# Side-chain changes in a minibinder against DnaA

The target is the chromosomal replication initiator protein DnaA.

Target sequence: MKVLDQIKNYADILRLTKLKNEPEVVLHQAQIDKPSYQEFALLLLQREVQHRRKTDLERRLKLARLPKDHNLDKYDFNMANGMSVPQLKQLRELLWLEQNYNLILMGPSGTGKTYVAAGLVNDAVKSGHKAYFITMEELVTVLKMKEMTSTALNTYNRLLKAHLVAIDDIMLFPIKKHEAVAFFNLINHLHEQTSVIITTNKSPQQWAEMLDDEVLATALLDRLLFKCEVVKLTGKSYRMENRKTIFEQ

Starting binder sequence: MSIEELIERLRDLAQDKKFSESDKWKLQFAYFKAKVVQNRSSSGLSEEEREELKRKLRKIVRKYERIRRQ

Structure prediction before any mutation:
């Protein structure tokens, strides 16, 4: 009783969360397993390390801001033709992150571009990388607000230090000139330091039209395409395949 | 080679089914850059920058035409 209270108190001081909150669990397991002194000391430390890793992973997954559908183990190759099994497997190995390769996922809306982008971010986080998912609309807001709010500044600084940033729905809507310049400055900072996934349904010509600046579009695309793979997802739209209509007869 | 010839050859390369989607997209971008070089009234590019882009575009055409011939 006195000894157990001292254990909890020292565990609290040292921030040993499992030993502080659940000392009985490891003590009971030791009564069953009868480990050596070395094995028991190892067990105590392993429990704390595993808890910290789990808690850190949960925190990093929250910071990644993943959309709800992101589990690539459930990827349906029949619905999203254009991504082969070997291609997805190779992308999921994440070796391209070590080379700071970029990835462009293109195709019509609803062909799974966002799902693949989010899934690769999820895989990267689970592999220990700093990885984040953001829509283009959210990114523009962050870039505009980073000098005005701490939340936007913190998001911006996380993107600058990332191993992987996925930017969803690039060039979905026209953006203002100062927003385009801010976006270019971010991409230029990330160039050769961070892998970027972008999802888009726009061609290079359409990018130039939406930026309304051919020189800026050229500079931006030169950065993104320096080391880059483009994957075209050509599958049928899931929304149209599963849509029911009152006029079908 | 002239900018007009570069444009034609890049358009032809970008439509060739032999190339991957990645290469086709890069060739479409190269085609766009060639059109920018051609249109003197729509860009802020100096003559030096235009010549540098033309040189880079010639390299791209040579590379992909070599690959196509394999």
């Amino acid at each position: 009783m006195k000894v157990l209270d001292q254990i909890k108190n020292y565990a609290d001081i040292l921030r040993l969360t499992k030993l502080k909150n659940e000392p009985e669990v490891v003590l009971h397991q030791a009564q069953i397993d009868k480990p050596s002194y070395q094995e028991f000391a190892l067990l105590l430390l392993q429990r704390e390390v595993q808890h910290r890793r789990k808690t850190d992973l949960e925190r990093r997954l929250k910071l990644a801001r993943l959309p709800k559908d992101h589990n690539l183990d459930k990827y349906d190759f029949n619905m999203a033709n254009g991504m082969s099994v070997p291609q997805l497997k190779q992308l999921r190995e994440l070796l391209w992150l070590e080379q700071n390769y970029n990835l462009i996922l293109m195709g019509p809306s609803g062909t799974g571009k966002t799902y693949v982008a989010a899934g690769l971010v999820n895989d990267a986080v689970k592999s220990g990388h700093k990885a984040y998912f953001i829509t283009m609309e959210e990114l523009v807001t962050v870039l505009k607000m980073k000098e005005m709010t701490s939340t936007a500044l913190n998001t911006y600084n996380r993107l600058l230090k990332a191993h992987l940033v996925a930017i969803d729905d690039i060039m979905l809507f026209p953006i203002k000139k100062h927003e385009a310049v801010a976006f270019f400055n971010l991409i230029n900072h990330l160039h050769e330091q961070t892998s970027v996934i972008i999802t888009t349904n726009k061609s290079p010509q359409q990018w130039a039209e939406m930026l309304d600046d051919e020189v800026l579009a050229t500079a931006l695309l030169d950065r993104l395409l320096f080391k880059c793979e483009v994957v075209k997802l050509t599958g049928k739209s899931y929304r149209m395949e599963n849509r029911k209509t009152i006029f079908e007869q | 080679m002239s900018i007009e010839e570069l444009i034609e050859r890049l358009r032809d390369l970008a439509q060739d089914k032999k190339f991957s989607e990645s290469d086709k997209w890069k060739l479409q971008f190269a085609y766009f850059k060639a059109k920018v070089v051609q249109n003197r009234s729509s860009s802020g590019l100096s003559e030096e920058e235009r010549e540098e882009l033309k040189r880079k575009l010639r390299k791209i055409v040579r590379k992909y035409e070599r690959i196509r011939r394999q």

All structures and binding outcomes here are predictions from modelled interfaces, not measurements.

## Step 1: F32N

Binder F32, on helix 2, rests against target Q205, A208 and E214. With the small, polar asparagine in its place, the design ranks worse than the start, which remains the current lead. The variant cannot be placed reliably on the target, so its contacts are unknown. Loss of nonpolar surface is a plausible cause.

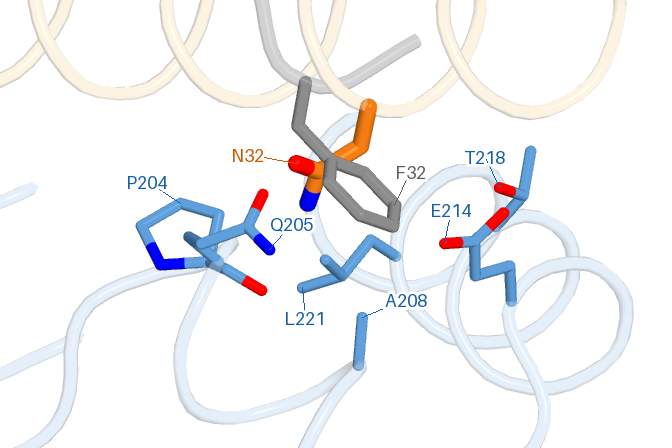
F32N near target Q205, A208 and E214, with the old side chain gray, the new one orange and target residues blue. The close-ups each come from a single predicted structure, whose polar contacts are dashed; the text goes by what most predictions agree on, which may be fewer bonds.

## Step 2: F29E/S42R

Binder F29, also on helix 2, touches target P204, T218, L221, D222 and L225, while loop residue S42 grazes target E214. Predicted binding is weaker with F29E/S42R, and no dependable binding geometry emerges. A carboxylate among leucines and beside an aspartate is probably costly, although the two mutations are not tested separately.

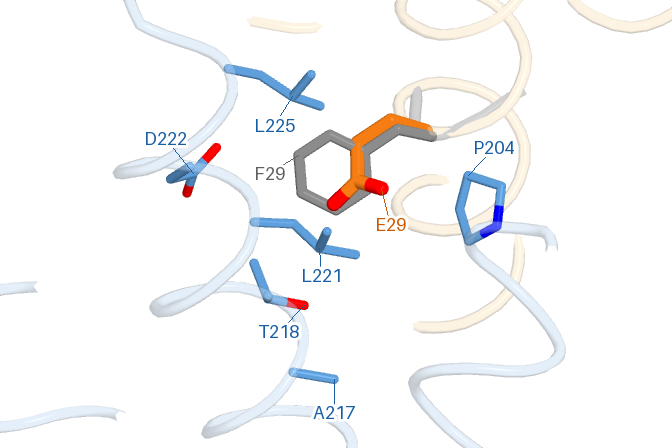
F29E, laid onto the earlier design's pose, near target L221, D222 and L225.

## Step 3: E21N

Binder E21, on helix 2, lies against target K232. Exchanging it for the shorter, neutral asparagine leaves the ranking about the same, and the mutation is not kept. N21 still reaches K232, suggesting that this contact does not need a negative charge.

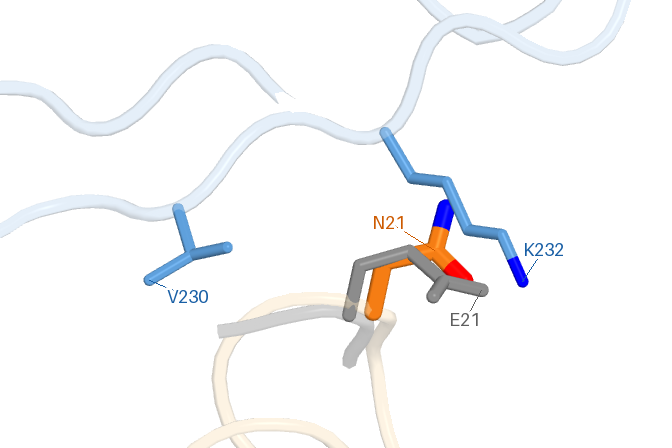
E21N beside target V230 and K232.

## Step 4: K26R/F32D

Binder K26 donates a hydrogen bond to the backbone of target C228, and F32 covers the target surface around A208. K26R/F32D comes out behind in the prediction, with no trustworthy model of the complex. Aspartate may suit position 32 as poorly as asparagine does, and could repel target E214, but the arginine may also contribute.

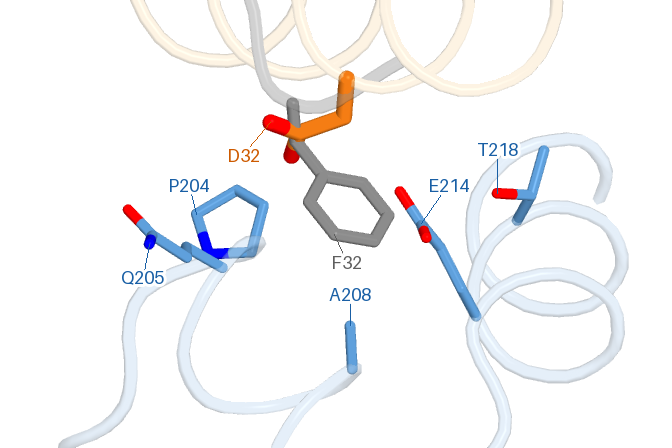
F32D near target Q205, A208 and E214.

## Step 5: G44N

G44 sits in a binder loop and only brushes target V215. The G44N variant is about level with the current lead and is set aside. Asparagine makes the same glancing contact, so this position probably has little influence on the interface.

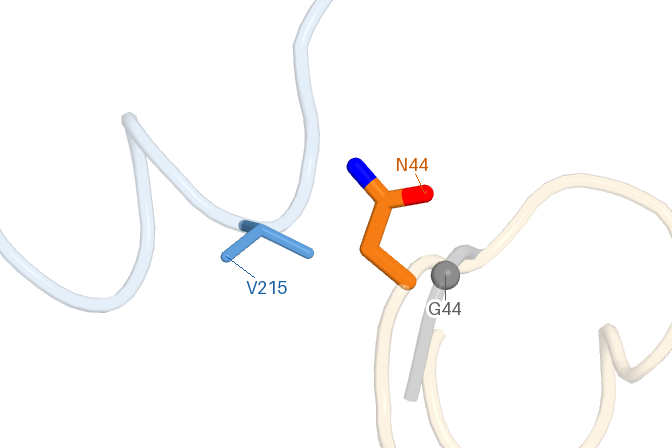
G44N beside target V215.

## Step 6: E21F/F29M

This step puts a ring at binder position 21, next to target K232, and replaces the F29 ring, which meets target L221 and L225, with methionine. The result is a poorer predicted binder whose placement is uncertain. Methionine is nonpolar, but its flexible chain may be costly to fix in place. Either mutation could be responsible.

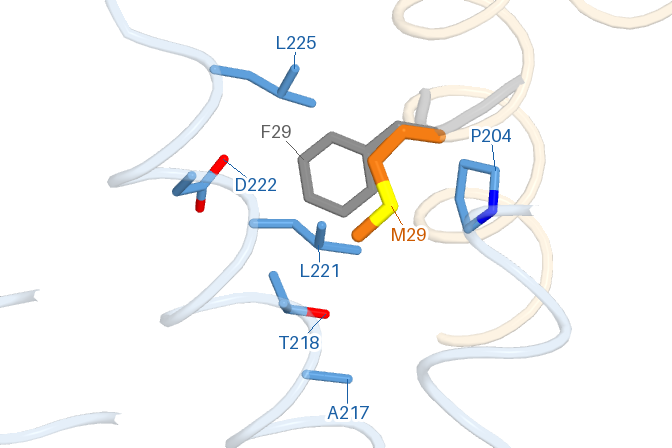
F29M, superimposed on the earlier design's pose, near target T218, L221 and L225.

## Step 7: S22A/L45F

Binder S22, on helix 2, touches target V230 and hydrogen-bonds to its backbone, while loop residue L45 meets target V215. Predicted binding is essentially unchanged by S22A/L45F, and neither mutation is retained. A22 loses the hydrogen bond and only skims target C228, E229 and V230, whereas F45 reaches T218 as well as V215. A loss and a gain may cancel, or both may be small.

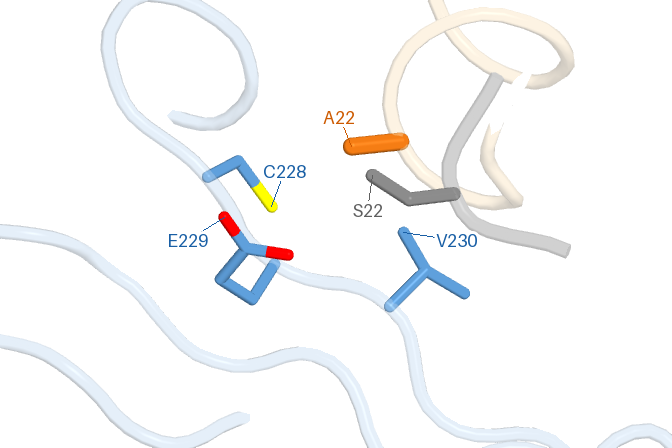
S22A alongside target C228, E229 and V230.

## Step 8: F29L

Leucine replaces binder F29, whose ring spans target P204 and the helical surface of T218, L221, D222 and L225. The design ranks far better and becomes the current lead.

L29 keeps the helical contacts and gives up P204. Elsewhere, binder W25 gains target W207, E21 gains V230 and F32 gains T218, while binder L45 leaves V215. The compact, branched side chain probably fits this largely nonpolar patch more comfortably, letting neighbouring parts of helix 2 settle against the target.

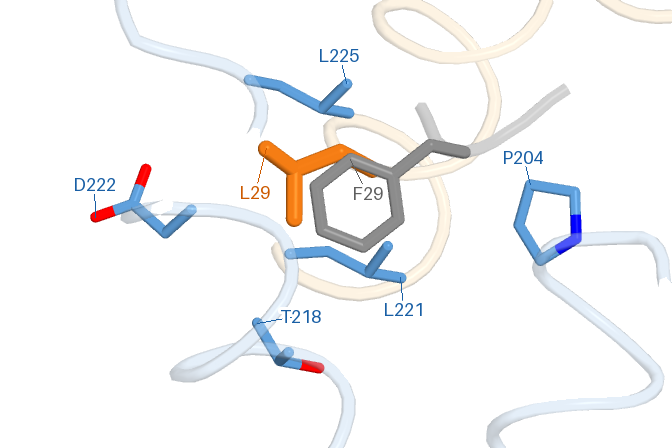
F29L among target P204, T218, L221, D222 and L225.

## Step 9: S22T

In the current lead, binder S22 hydrogen-bonds to target E229 and the backbone of V230, and also leans on V230. With threonine, the modelled interface improves, and S22T is carried forward. T22 makes the same contacts, so they do not explain the gain. Its extra methyl group may help hold the hydroxyl in position.

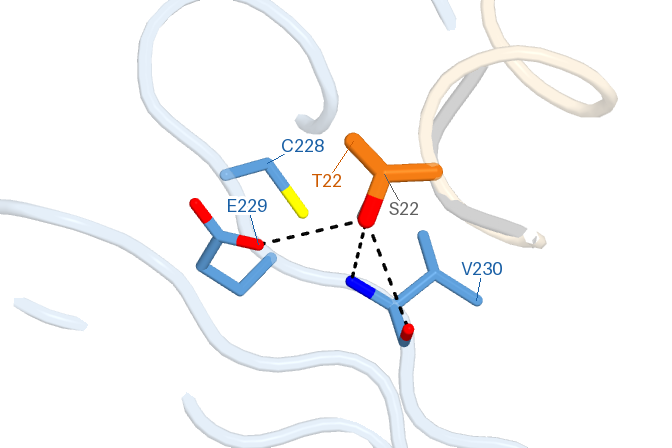
S22T next to target C228, E229 and V230.

## Step 10: E21H

Binder E21 now lies across target M106, V230 and K232. The E21H variant ranks alongside the current lead, which keeps its glutamate. Histidine touches the same strand residues, again suggesting that charge matters little here. A new hydrogen bond from binder Q28 to target Q205 brings no evident advantage.

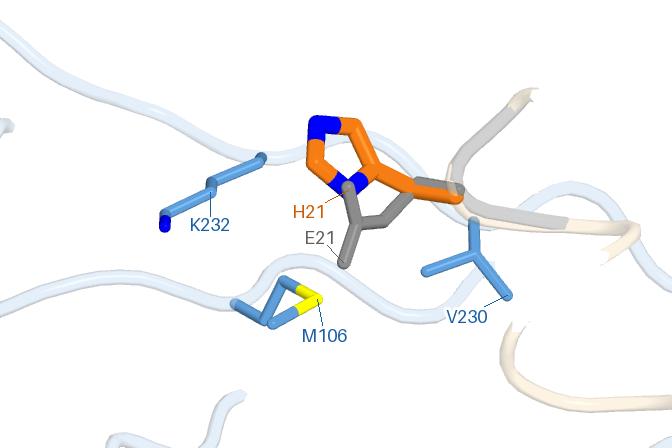
E21H against target M106, V230 and K232.

## Step 11: L29W

Tryptophan takes the place of binder L29, which sits against target T218, L221, D222 and L225. Predicted binding is far weaker, and leucine stays.

W29 reaches target A217 and hydrogen-bonds to D222, and some other binder residues add contacts. However, binder W25 loses target L221, and binder F32 loses P204 and T218. The bulky indole probably disturbs the fit of its neighbours, at a cost that the new interactions cannot repay.

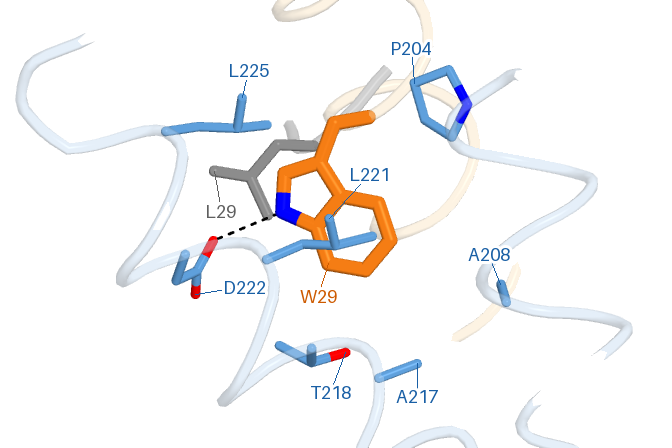
L29W among target A217, T218, L221, D222 and L225.

## Step 12: K33E

Binder K33, on helix 2, forms a salt bridge with target D222. When K33E reverses its charge, the modelled interface deteriorates, so lysine is retained. E33 puts a carboxylate close to that of D222, most likely turning an attraction into a repulsion.

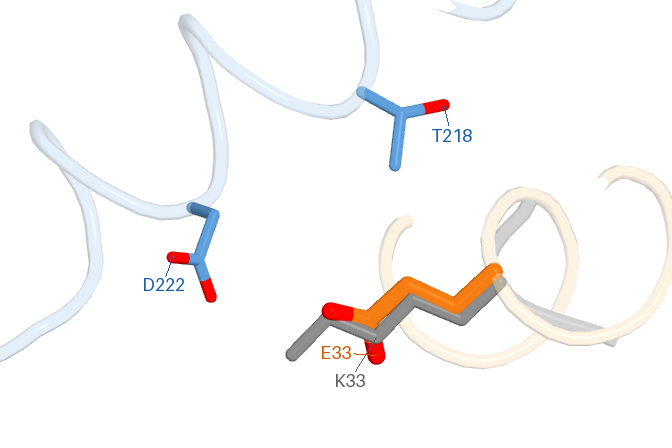
K33E near target T218 and D222.

## Step 13: T22L/K33R

Binder T22 hydrogen-bonds to target E229 and the V230 backbone, and K33 pairs with target D222. The T22L/K33R variant ranks worse and is dropped. L22 touches C228 and V230 without those hydrogen bonds, while R33 keeps the salt bridge but no longer nestles against D222. The missing hydroxyl is a reasonable suspect, though its removal in step 7 is tolerated, so leucine's bulk or the arginine may also matter.

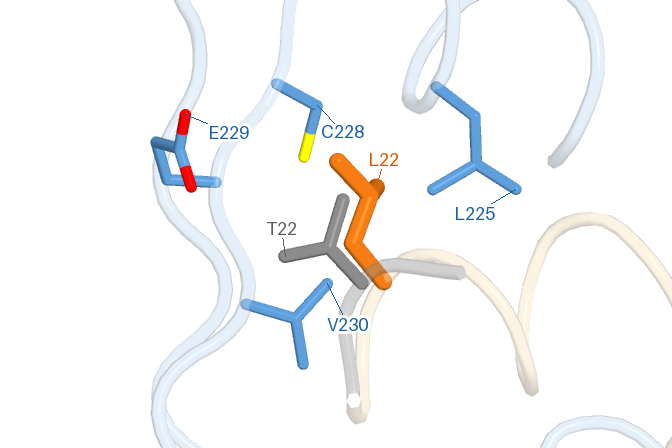
T22L beside target C228, E229 and V230.

## Step 14: F32L/L53I

Binder F32 now contacts target P204, A208, T218 and L221, while L53, on helix 3, has no lasting contact with the target. F32L/L53I comes out ahead in the prediction and becomes the current lead.

L32 rests on target P204, Q205 and A208, and I53 stays off the interface. Binder K33 gains target T218, and binder V36 gains E214 and V215. A smaller nonpolar residue at 32 may let this end of the helix sit closer, but this step alone cannot divide the credit.

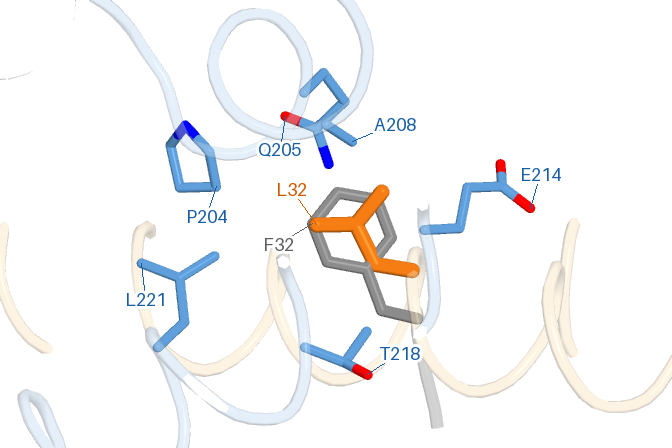
F32L among target P204, Q205, A208, T218 and L221.

## Step 15: E21Y

Tyrosine replaces binder E21, which still meets target M106, V230 and K232. The prediction hardly moves, and the current lead stands. Y21 retains V230 and K232 but loses M106. Together with asparagine and histidine, this points to a tolerant position.

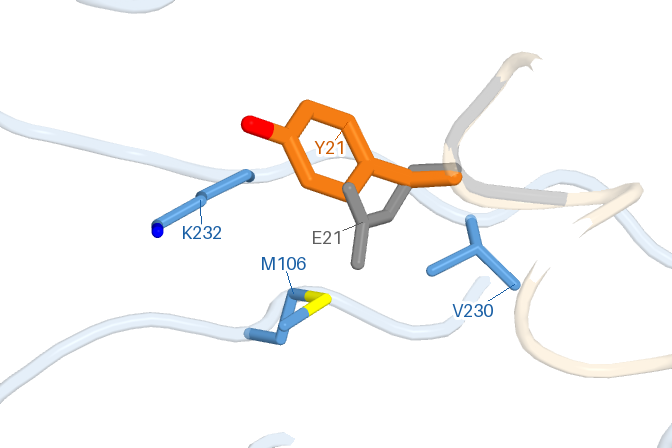
E21Y near target M106, V230 and K232.

## Step 16: Q28F/S43T

Binder Q28, on helix 2, touches target P204 and Q205, with a backbone hydrogen bond to the latter. Loop residue S43 is just within reach of target V215. Q28F/S43T ranks about the same and is not adopted.

F28 adds target A208 but lacks the hydrogen bond, and T43 makes no persistent contact. Binder L32 shifts from target P204, Q205 and A208 to A217 and T218, while binder W25 picks up S203. Contacts seem to be redistributed without net benefit.

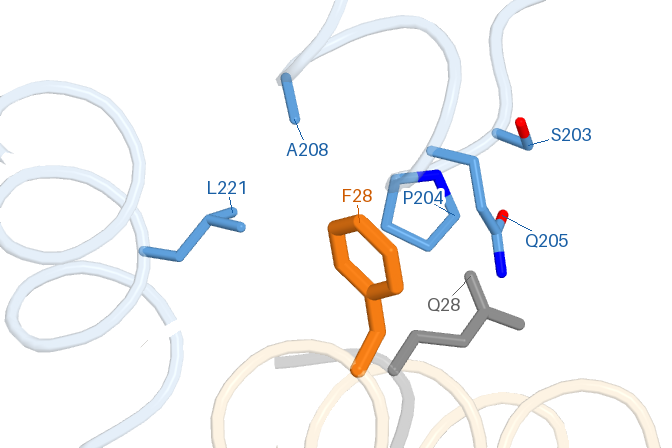
Q28F beside target P204, Q205 and A208.

## Step 17: L32F

Binder L32, lying on target P204, Q205 and A208, reverts to phenylalanine while I53 stays. This variant is a poorer predicted binder, so leucine is kept. The ring adds target T218 and L221, but binder K33 loses T218 and binder V36 loses E214. With position 32 isolated, the result supports F32L as a source of the gain in step 14. The larger ring seems to win contacts at its neighbours' expense.

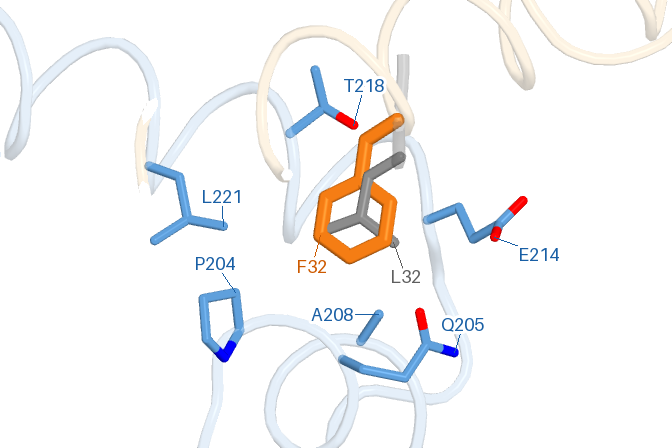
L32F among target P204, Q205, A208, T218 and L221.

## The final design and the target's preferences

The best design of the series comes from step 14. It carries S22T/F29L/F32L/L53I, ranks far better than the start and has a confidently predicted interface.

Final binder sequence: MSIEELIERLRDLAQDKKFSETDKWKLQLAYLKAKVVQNRSSSGLSEEEREEIKRKLRKIVRKYERIRRQ

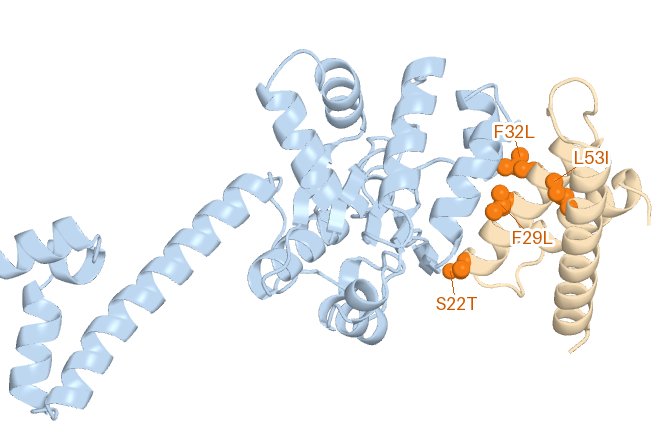
The final complex, with the target pale blue, the binder pale orange and side chains that differ from the start as orange spheres.

The predictions favor a binder helix with a nonpolar face built from W25, L29 and L32. W25, never varied here, spreads over a patch including target I104, M106, W207, L221, L225 and V230. Leucine is preferred to phenylalanine at both 29 and 32, most strongly at 29. Flanking this face, the models favor threonine at binder position 22, hydrogen-bonded to target E229 and the V230 backbone, and lysine at 33, paired with target D222. Binder position 21 accepts several side chains, and none of the loop variants offers a gain.

The predictions argue against bulky rings at binder position 29, small polar residues at 32 and negative charge facing target D222. On this surface, a side chain that lets its neighbours fit tends to rank better than one that simply touches more.